The target was a thermonuclease family protein from Desulfovibrio, possibly a single domain of it, and the binder was an antibody Fv. All structures and binding outcomes described here were computed, and none was measured.

Target sequence: MQVRGLRDGVTRSVRVYGVDCPELRQPFGPEARAVTETLLRGRVVQVIPTASRRSYRREVAGVVLLDDMIVLQDALVSAGLAWVDNRFCRLAVCDLWRQHQADARMARRGLWAAENPVPPWQWRKMRRHARAGTREPAATGEAPQKRKMNR

Starting design: VH: EVQLVESGGGLVQPGGSLRLSCVASGFTVIRSTMNWVRQAPGKGLEWLSYISLQDGYTYYADSVKGRFTISRDNAKNSMYLQMNSLRAEDTAVYYCVRYVVYRDRSGNLIFSYSWGQGTLVTVSS VL: DIVMTQSPLSLPVTPGEPASISCRSSQSLLLFFYNYLDWYLQKPGQSPQLLIYLASNRASGVPDRFSGSGSGTDFTLKISRVEAEDVGVYYCMQSYEGRTFGQGTRLEIK

This is the structural model for those sequences.
């Protein structure tokens, strides 16, 4: 995600803290991207840098606030368009996002409508081994226990 | 009614091990963040560990990391704390704590905590 | 690590009089609209109980003589009229990242 500073006009690369969206070629990937773009359009974006880990990547992770009202992570997770990434989501607000993820799963919203949704980190691994556009494996419905910070 | 009952405390020698249990009723442990908090005699409170709702992500304070392990058994609606390599400074009352956060109908953020009665662990020769 | 500092550590109070406890954090606890600071009371022989969450919200069943205020790094718990049942140790706790308690403030009746 890239944002432009209102005061200096400089475009900055920001990783959306604590959540992982489906890849563009993954089921619900286009929907997640479209919703994100719609939420960002015409709104004032404030990025709160987290004090969380700078992993192997140089990206600065942030909590994204839109119009001082909407937390992007919360909107995506609640709609079933993102997974909480437990390896990196350590702020107290993550507990709310985990609750909303559980609610979205119970209500079968978005990606949770699928019987065995494939997490983005597993999808990226499968795509690297891609053979003739093979479908994802028939998963047991288990949620991922960890994710890479990767879009 | 939400209830949390700790058990498994007792006297143990330094270097020993002990397993604490927390049996929950009135809610399911998989749907809450479950925590261990301790209080040494005459001292303040220390938040030790938690296991997150649903996905079961675990956190440990530096004072216990590598020695203590939090876990849960959803079928028994229970949470556990395995304590290894115990030291005298681990002597404390250990509390099981349920944590939930939600929004009410007006959109206000609500925190709710439920505490057990505690179980005493004494590490002494 | 976020360090929480309470003042005073001991607070003798005459019944019916107000009491005030200060809590300071080593970094801001404000994220968007919320200050991630909670207050607990531990009465003698009991488990801790939540009084105030998110700096200013009274937990269910907590009398309105208890109030919380503050933002960022500086927070205050006030009791408008201390009653005998208010005796115990008061802790602030940050919940911004992980959880860290202050040292505690022992409230006693003179």
């Amino acid at each position: 995600m890239q944002v432009r500073g209102l005061r200096d006009g400089v475009t900055r690369s920001v990783r959306v803290y604590g959540v992982d969206c489906p890849e563009l070629r993954q089921p619900f990937g286009p929907e997640a991207r479209a919703v994100t773009e719609t939420l960002l359009r015409g709104r004032v974006v404030q990025v709160i840098p987290t004090a969380s880990r700078r992993s192997y990547r140089r990206e600065v992770a942030g909590v994204v606030l839109l119009d001082d009202m909407i937390v992007l992570q919360d909107a995506l997770v609640s709609a079933g368009l993102a997974w909480v990434d437990n390896r990196f989501c350590r702020l107290a607000v993550c507990d709310l996002w985990r609750q909303h993820q559980a609610d979205a799963r119970m209500a079968r919203r978005g990606l949770w409508a699928a019987e065995n949704p494939v997490p983005p980190w597993q999808w990226r691994k499968m795509r690297r081994h891609a053979r003739a556009g093979t479908r994802e494996p028939a998963a047991t419905g288990e949620a991922p226990q960890k994710r890479k910070m990767n879009r | 009614e939400v209830q949390l009952v700790e058990s498994g405390g007792g006297l143990v020698q330094p270097g020993g091990s002990l397993r604490l249990s927390c049996v929950a009723s009135g809610f399911t442990v998989i749907r809450s963040t479950m925590n261990w908090v301790r209080q040494a005699p005459g001292k303040g409170l220390e938040w030790l560990s938690y296991i997150s709702l649903q996905d079961g992500y675990t956190y440990y304070a530096d004072s216990v990391k590598g020695r203590f392990t939090i876990s849960r058994d959803n079928a028994k609606n229970s949470m556990y704390l395995q304590m290894n390599s115990l030291r005298a400074e681990d002597t404390a009352v250990y509390y099981c704590v349920r944590y939930v956060v939600y929004r009410d109908r007006s959109g206000n953020l609500i925190f709710s905590y439920s505490w057990g009665q505690g179980t005493l662990v004494t590490v002494s020769s | 690590d976020i360090v929480m500092t309470q003042s005073p550590l001991s607070l003798p109070v005459t019944p019916g009089e107000p009491a005030s406890i200060s809590c300071r954090s080593s970094q801001s606890l404000l994220l968007f609209f919320y200050n991630y600071l909670d207050w607990y009371l531990q009465k003698p022989g009991q488990s801790p109980q939540l009084l105030i969450y998110l700096a200013s919200n009274r937990a269910s069943g907590v009398p309105d003589r208890f109030s919380g205020s503050g933002s960022g790094t500086d927070f205050t718990l006030k009791i408008s009229r201390v009653e005998a049942e208010d005796v115990g140790v008061y802790y602030c706790m940050q919940s911004y990242e992980g959880r860290t308690f202050g040292q505690g403030t022992r409230l006693e009746i003179k």

Numbering runs sequentially along each chain. H: and L: mark the binder's heavy and light chains, and unprefixed residues belong to the target.

The starting design straddled the target helix running from A92 to M106. In CDR-H2, H:L53 lay against R98 and Q99, while H:D55 and H:Y57 reached loop residue N86. CDR-H3 covered D95 and L96. From CDR-L3, L:R99 formed a salt bridge with D95, and L:Y96 made a backbone-to-backbone hydrogen bond with A92. CDR-L1 rested on a hydrophobic patch formed by strand residues I48, V63, L65 and V71.

Each trial was built on and compared with the template, the best design up to that point.

## Trial 1: H:D55T/L:F33L

H:D55 hydrogen-bonded to N86 and Q101, and L:F33 packed against D68. Introduced together, H:D55T/L:F33L gave a severely compromised predicted affinity, and the starting design stayed as the template. No reliable pose emerged. Losing the aspartate's hydrogen bonds is a plausible cause, but the two substitutions could not be separated.

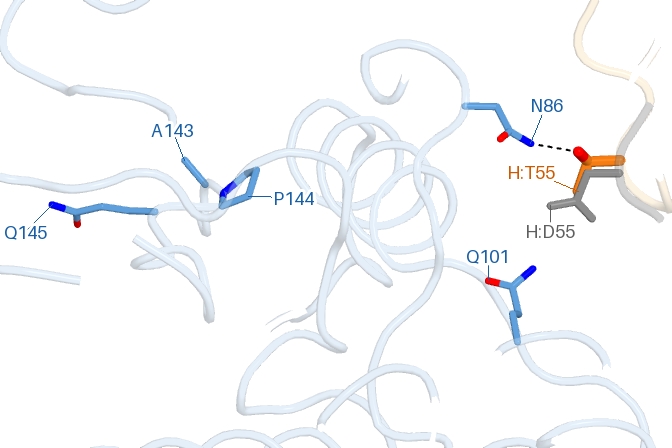
H:D55T near target N86 and Q101, with the old side chain in gray, the new one in orange and target residues in blue. The close-ups each come from a single predicted structure, whose polar contacts are dashed; a bond that most other predictions lack is treated as absent in the text.

## Trial 2: H:Y99F

H:Y99, in CDR-H3, packed against D95. With H:Y99F, the binder was predicted to bind more strongly, and this became the template. The phenylalanine touched both A92 and D95, and the pose shifted. H:T33 gained a hydrogen bond to D95 and H:Q54 reached A102, while contacts such as H:L109 with L96 lapsed. Removing the hydroxyl may have let the ring settle against the helix without burying a polar group.

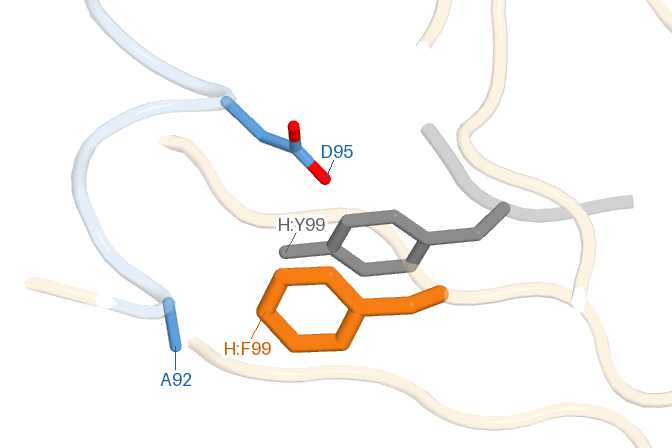
H:Y99F beside target A92 and D95.

## Trial 3: H:L53P/H:R103K

H:L53 lay across D95, R98 and Q99, and H:R103, in CDR-H3, touched L96. Against the template, the modelled binding of H:L53P/H:R103K was judged worse, and the pair was dropped. The proline only grazed the helix, while the lysine formed a salt bridge with D74. The pose moved, costing H:T33 its bond to D95 and H:V101 a backbone hydrogen bond to Q99. The new contacts apparently did not offset these losses, though neither substitution could be singled out.

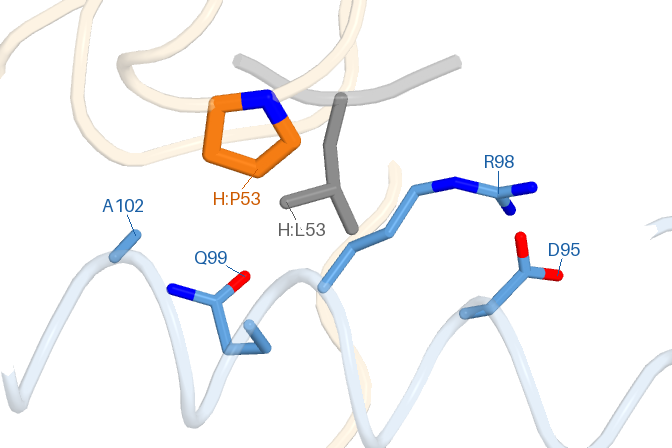
H:L53P with target D95, R98, Q99 and A102.

## Trial 4: H:L53P/H:L109I

The same substitution at H:L53 was paired with one at H:L109, a CDR-H3 residue then touching V93. On this prediction, H:L53P/H:L109I would make binding far weaker, so the template stood. The model gave no dependable placement for the binder. Proline restricts the backbone and isoleucine branches close to it, so either might have disturbed its loop.

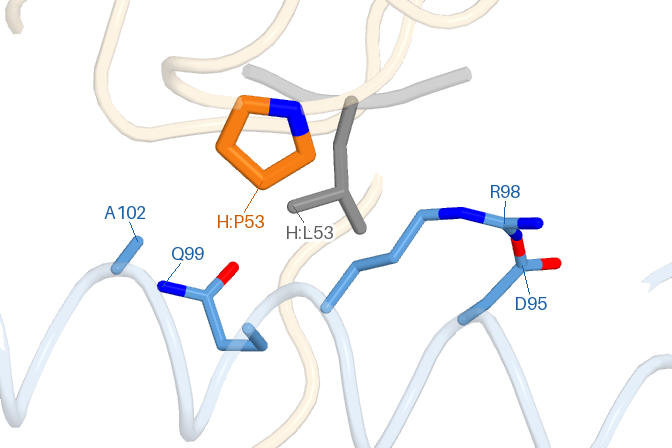
H:L53P facing target D95, R98, Q99 and A102.

## Trial 5: H:F111R

H:F111, in CDR-H3, packed against A92. Introducing H:F111R improved the predicted affinity, and the substitution was carried forward. The arginine formed a salt bridge with D95. As the pose adjusted, H:L53 reached A102, H:Q54 reached R105 and H:L109 regained L96, while the H:T33 bond to D95 and the H:F99 contact with A92 were lost. A positive partner for the carboxylate was probably worth more than a ring against a small alanine.

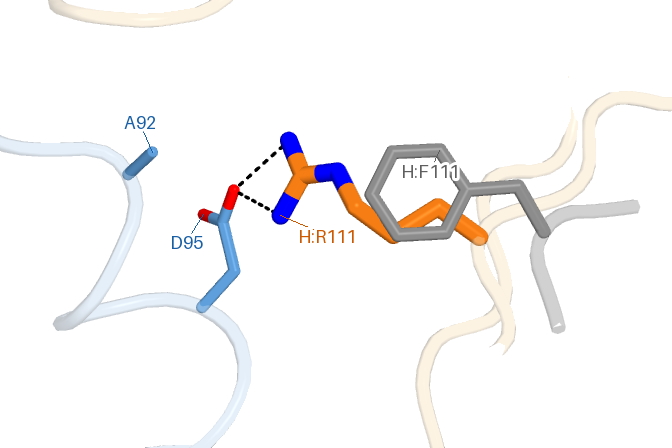
H:F111R near target A92 and D95, with the old binder laid onto the new pose.

## Trial 6: H:L53P

H:L53 now touched R98, Q99 and A102. With H:L53P alone, the binder was expected to bind about as strongly, and the template was retained. Proline kept Q99 and A102 but gave up R98, and H:R31 gained a backbone hydrogen bond to Q99. This tolerance hinted that the partner substitutions mattered in trials 3 and 4, although those trials used an earlier template.

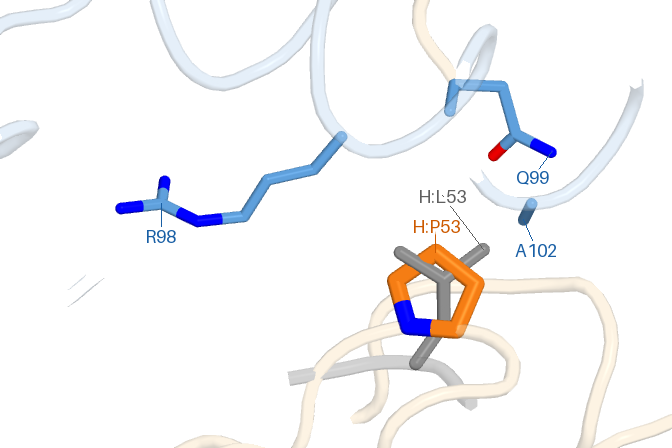
H:L53P against target R98, Q99 and A102.

## Trial 7: L:Y36R

L:Y36, in CDR-L1, packed against A92. The L:Y36R variant's computed binding was judged far worse than the template's, and it was discarded. The arginine formed a salt bridge with D68 and hydrogen-bonded to its backbone, with the binder in a different pose. The tyrosine probably helped seat the light chain at the start of the helix, a role that pairing with D68 did not replace.

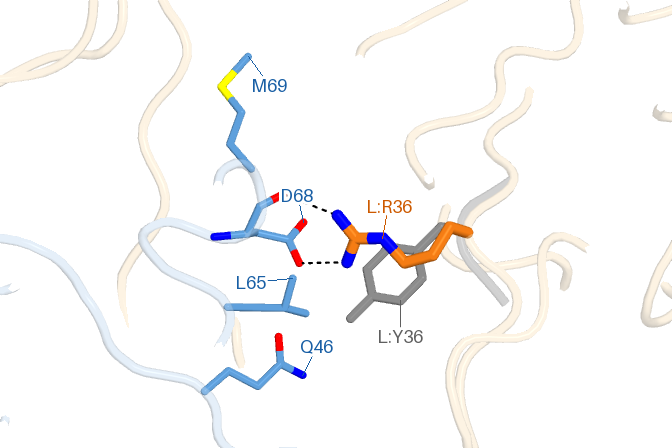
L:Y36R with target Q46, L65, D68 and M69, the old binder laid onto the new pose.

## Trial 8: L:F32L/L:F33Y

L:F32 covered I48, V63, L65, V71 and V93, while L:F33 only brushed L65 and D68. On this prediction, L:F32L/L:F33Y would make binding stronger, and the pair entered the template. Leucine kept the same hydrophobic partners, and tyrosine packed against L65. A flexible aliphatic side chain may have fitted the patch better, or the firmer L65 contact may have helped; the trial did not distinguish them.

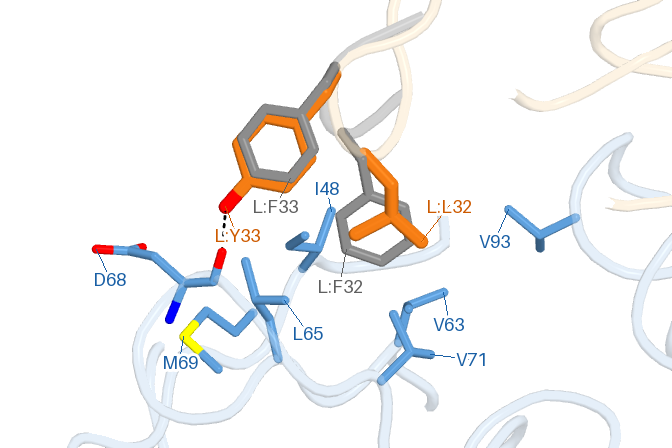
L:F32L/L:F33Y among target I48, V63, L65, D68, V71 and V93.

## Trial 9: H:L53V

H:L53 still lay against R98, Q99 and A102. Introducing H:L53V roughly conserved the predicted affinity, and leucine was kept. The shorter valine touched only R98. Since proline had kept the other partners with a similar result, no single contact here seemed essential.

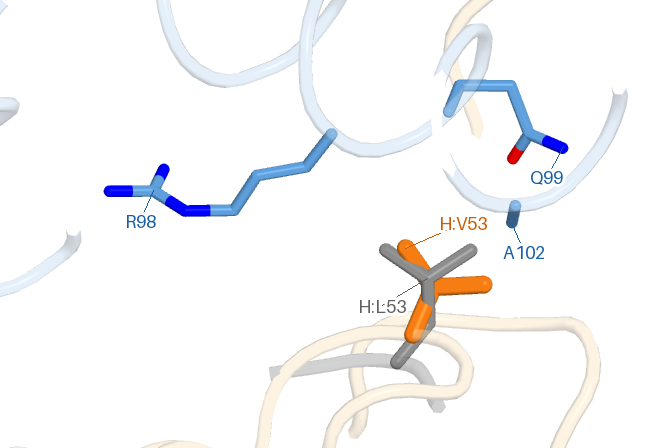
H:L53V beside target R98, Q99 and A102.

## Trial 10: H:Y50W

H:Y50, in CDR-H2, made only glancing contact with R98. With H:Y50W, the binder was predicted to bind about as strongly, leaving the template unchanged. The larger ring did pack against R98. Tryptophan often pairs well with arginine, but the added contact brought no evident benefit.

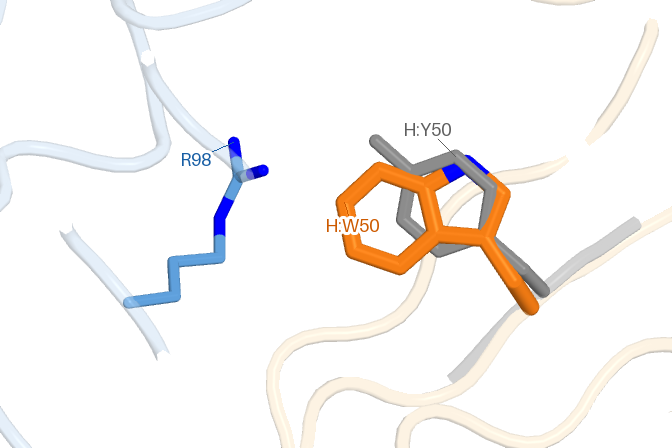
H:Y50W next to target R98.

## Trial 11: H:Y57F

H:Y57 packed against N86. The modelled binding of H:Y57F was judged about equivalent to the template's, and it was not adopted. Phenylalanine preserved the N86 contact, and elsewhere H:R103 picked up L96. The hydroxyl appeared dispensable.

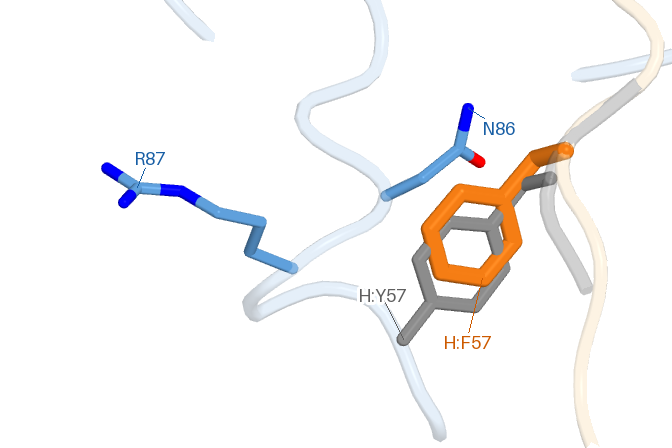
H:Y57F near target N86 and R87.

## Trial 12: L:Y33L/L:Y36R

L:Y33 rested on L65, and L:Y36 on A92. On this prediction, L:Y33L/L:Y36R would make binding much weaker, and the template stood. The leucine only skimmed I48, while the arginine again bound the side chain and backbone of D68 in a different pose. The resemblance to trial 7 pointed to L:Y36R as the likely main cause.

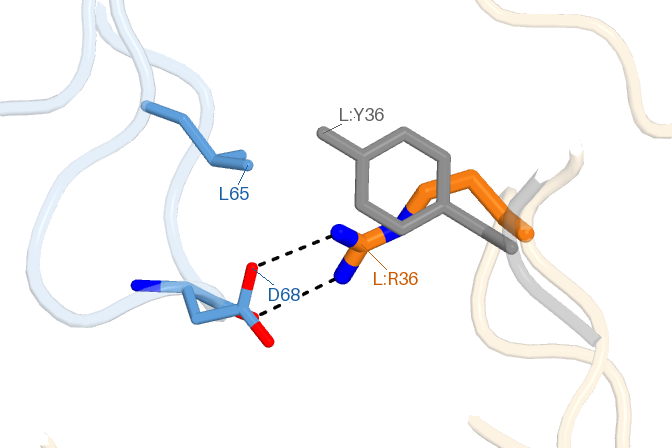
L:Y36R near target L65 and D68, with the old binder laid onto the new pose.

## Trial 13: H:Y57S

This trial returned to H:Y57, whose ring lay against N86. Introducing H:Y57S left the expected affinity about the same, so tyrosine stayed. Serine still touched N86 and added a hydrogen bond to it. That bond may have compensated for the ring, or the position may simply have contributed little.

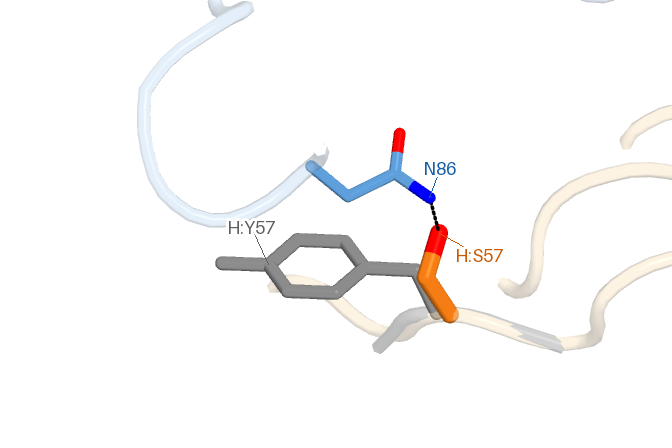
H:Y57S beside target N86.

## Trial 14: L:Y33N

L:Y33 packed against L65. With L:Y33N, the binder was predicted to bind about as strongly, and the template was kept. Asparagine made no stable contact with the target, and L:L32 lost V93. The tyrosine's packing therefore seemed optional, which indirectly favored L:F32L as the source of the gain in trial 8.

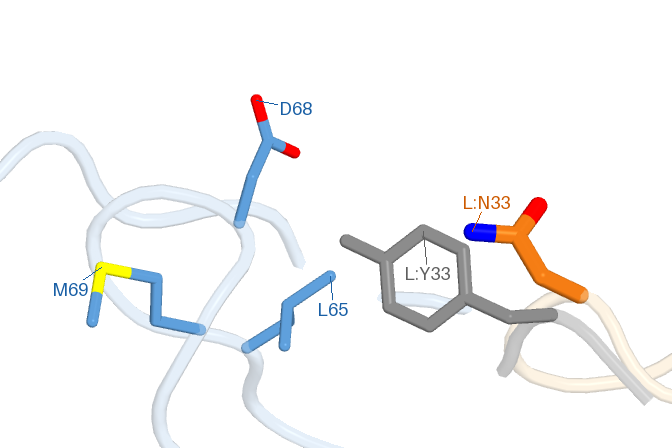
L:Y33N with target L65, D68 and M69.

## Trial 15: L:Y96H

L:Y96 packed against L91 and shared a backbone hydrogen bond with A92. The L:Y96H variant's computed binding was judged about level with the template's, and it was not taken up. Histidine lost the L91 contact but kept the hydrogen bond, suggesting that backbone placement mattered more here than the side chain.

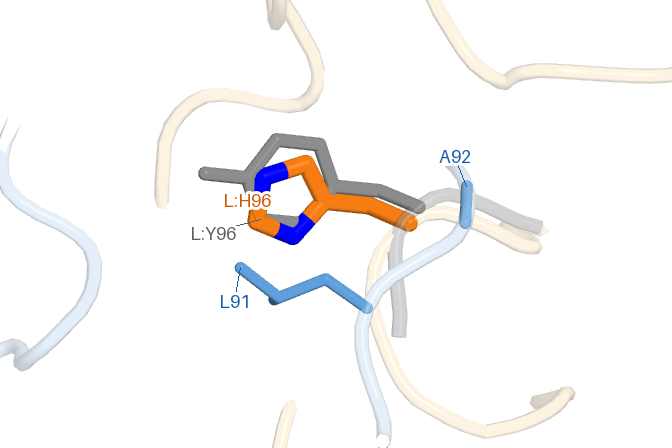
L:Y96H beside target L91 and A92.

## The final design

The best design carried H:Y99F/H:F111R/L:F32L/L:F33Y. It was predicted to bind far more strongly than the starting design, and its interface was modelled with confidence.

Final design: VH: EVQLVESGGGLVQPGGSLRLSCVASGFTVIRSTMNWVRQAPGKGLEWLSYISLQDGYTYYADSVKGRFTISRDNAKNSMYLQMNSLRAEDTAVYYCVRFVVYRDRSGNLIRSYSWGQGTLVTVSS VL: DIVMTQSPLSLPVTPGEPASISCRSSQSLLLLYYNYLDWYLQKPGQSPQLLIYLASNRASGVPDRFSGSGSGTDFTLKISRVEAEDVGVYYCMQSYEGRTFGQGTRLEIK

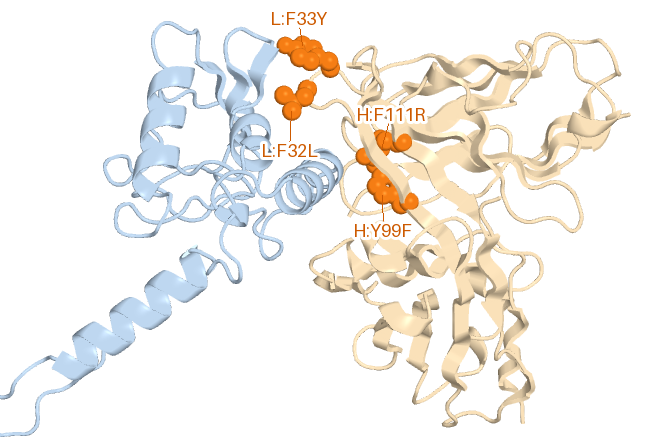
The final complex, with the target in pale blue, the binder in pale orange and the side chains that differ from the start as orange spheres.

## What the target wants

The predictions favored building around D95, with arginines at H:111 and L:99 pairing with its charge and phenylalanine rather than tyrosine packing against it at H:99. They also favored a design with leucine at L:32 covering I48, V63, L65, V71 and V93, and tyrosine at L:36 against A92. The best model retained the H:D55 hydrogen bond to N86, the L:96 backbone bond to A92, and the nonpolar H:V101 and H:L109 on L96, although none of these was removed in isolation.

Positions H:50, H:53, H:57, L:33 and L:96 each accepted single substitutions with little predicted change. The clearest thing to avoid was arginine at L:36. The pairs H:D55T/L:F33L, H:L53P/H:L109I and, less severely, H:L53P/H:R103K were also disfavored. A new salt bridge was not enough in itself: designs that reached for D68 or D74 fared worse in the predictions, while the one that reinforced D95 fared better.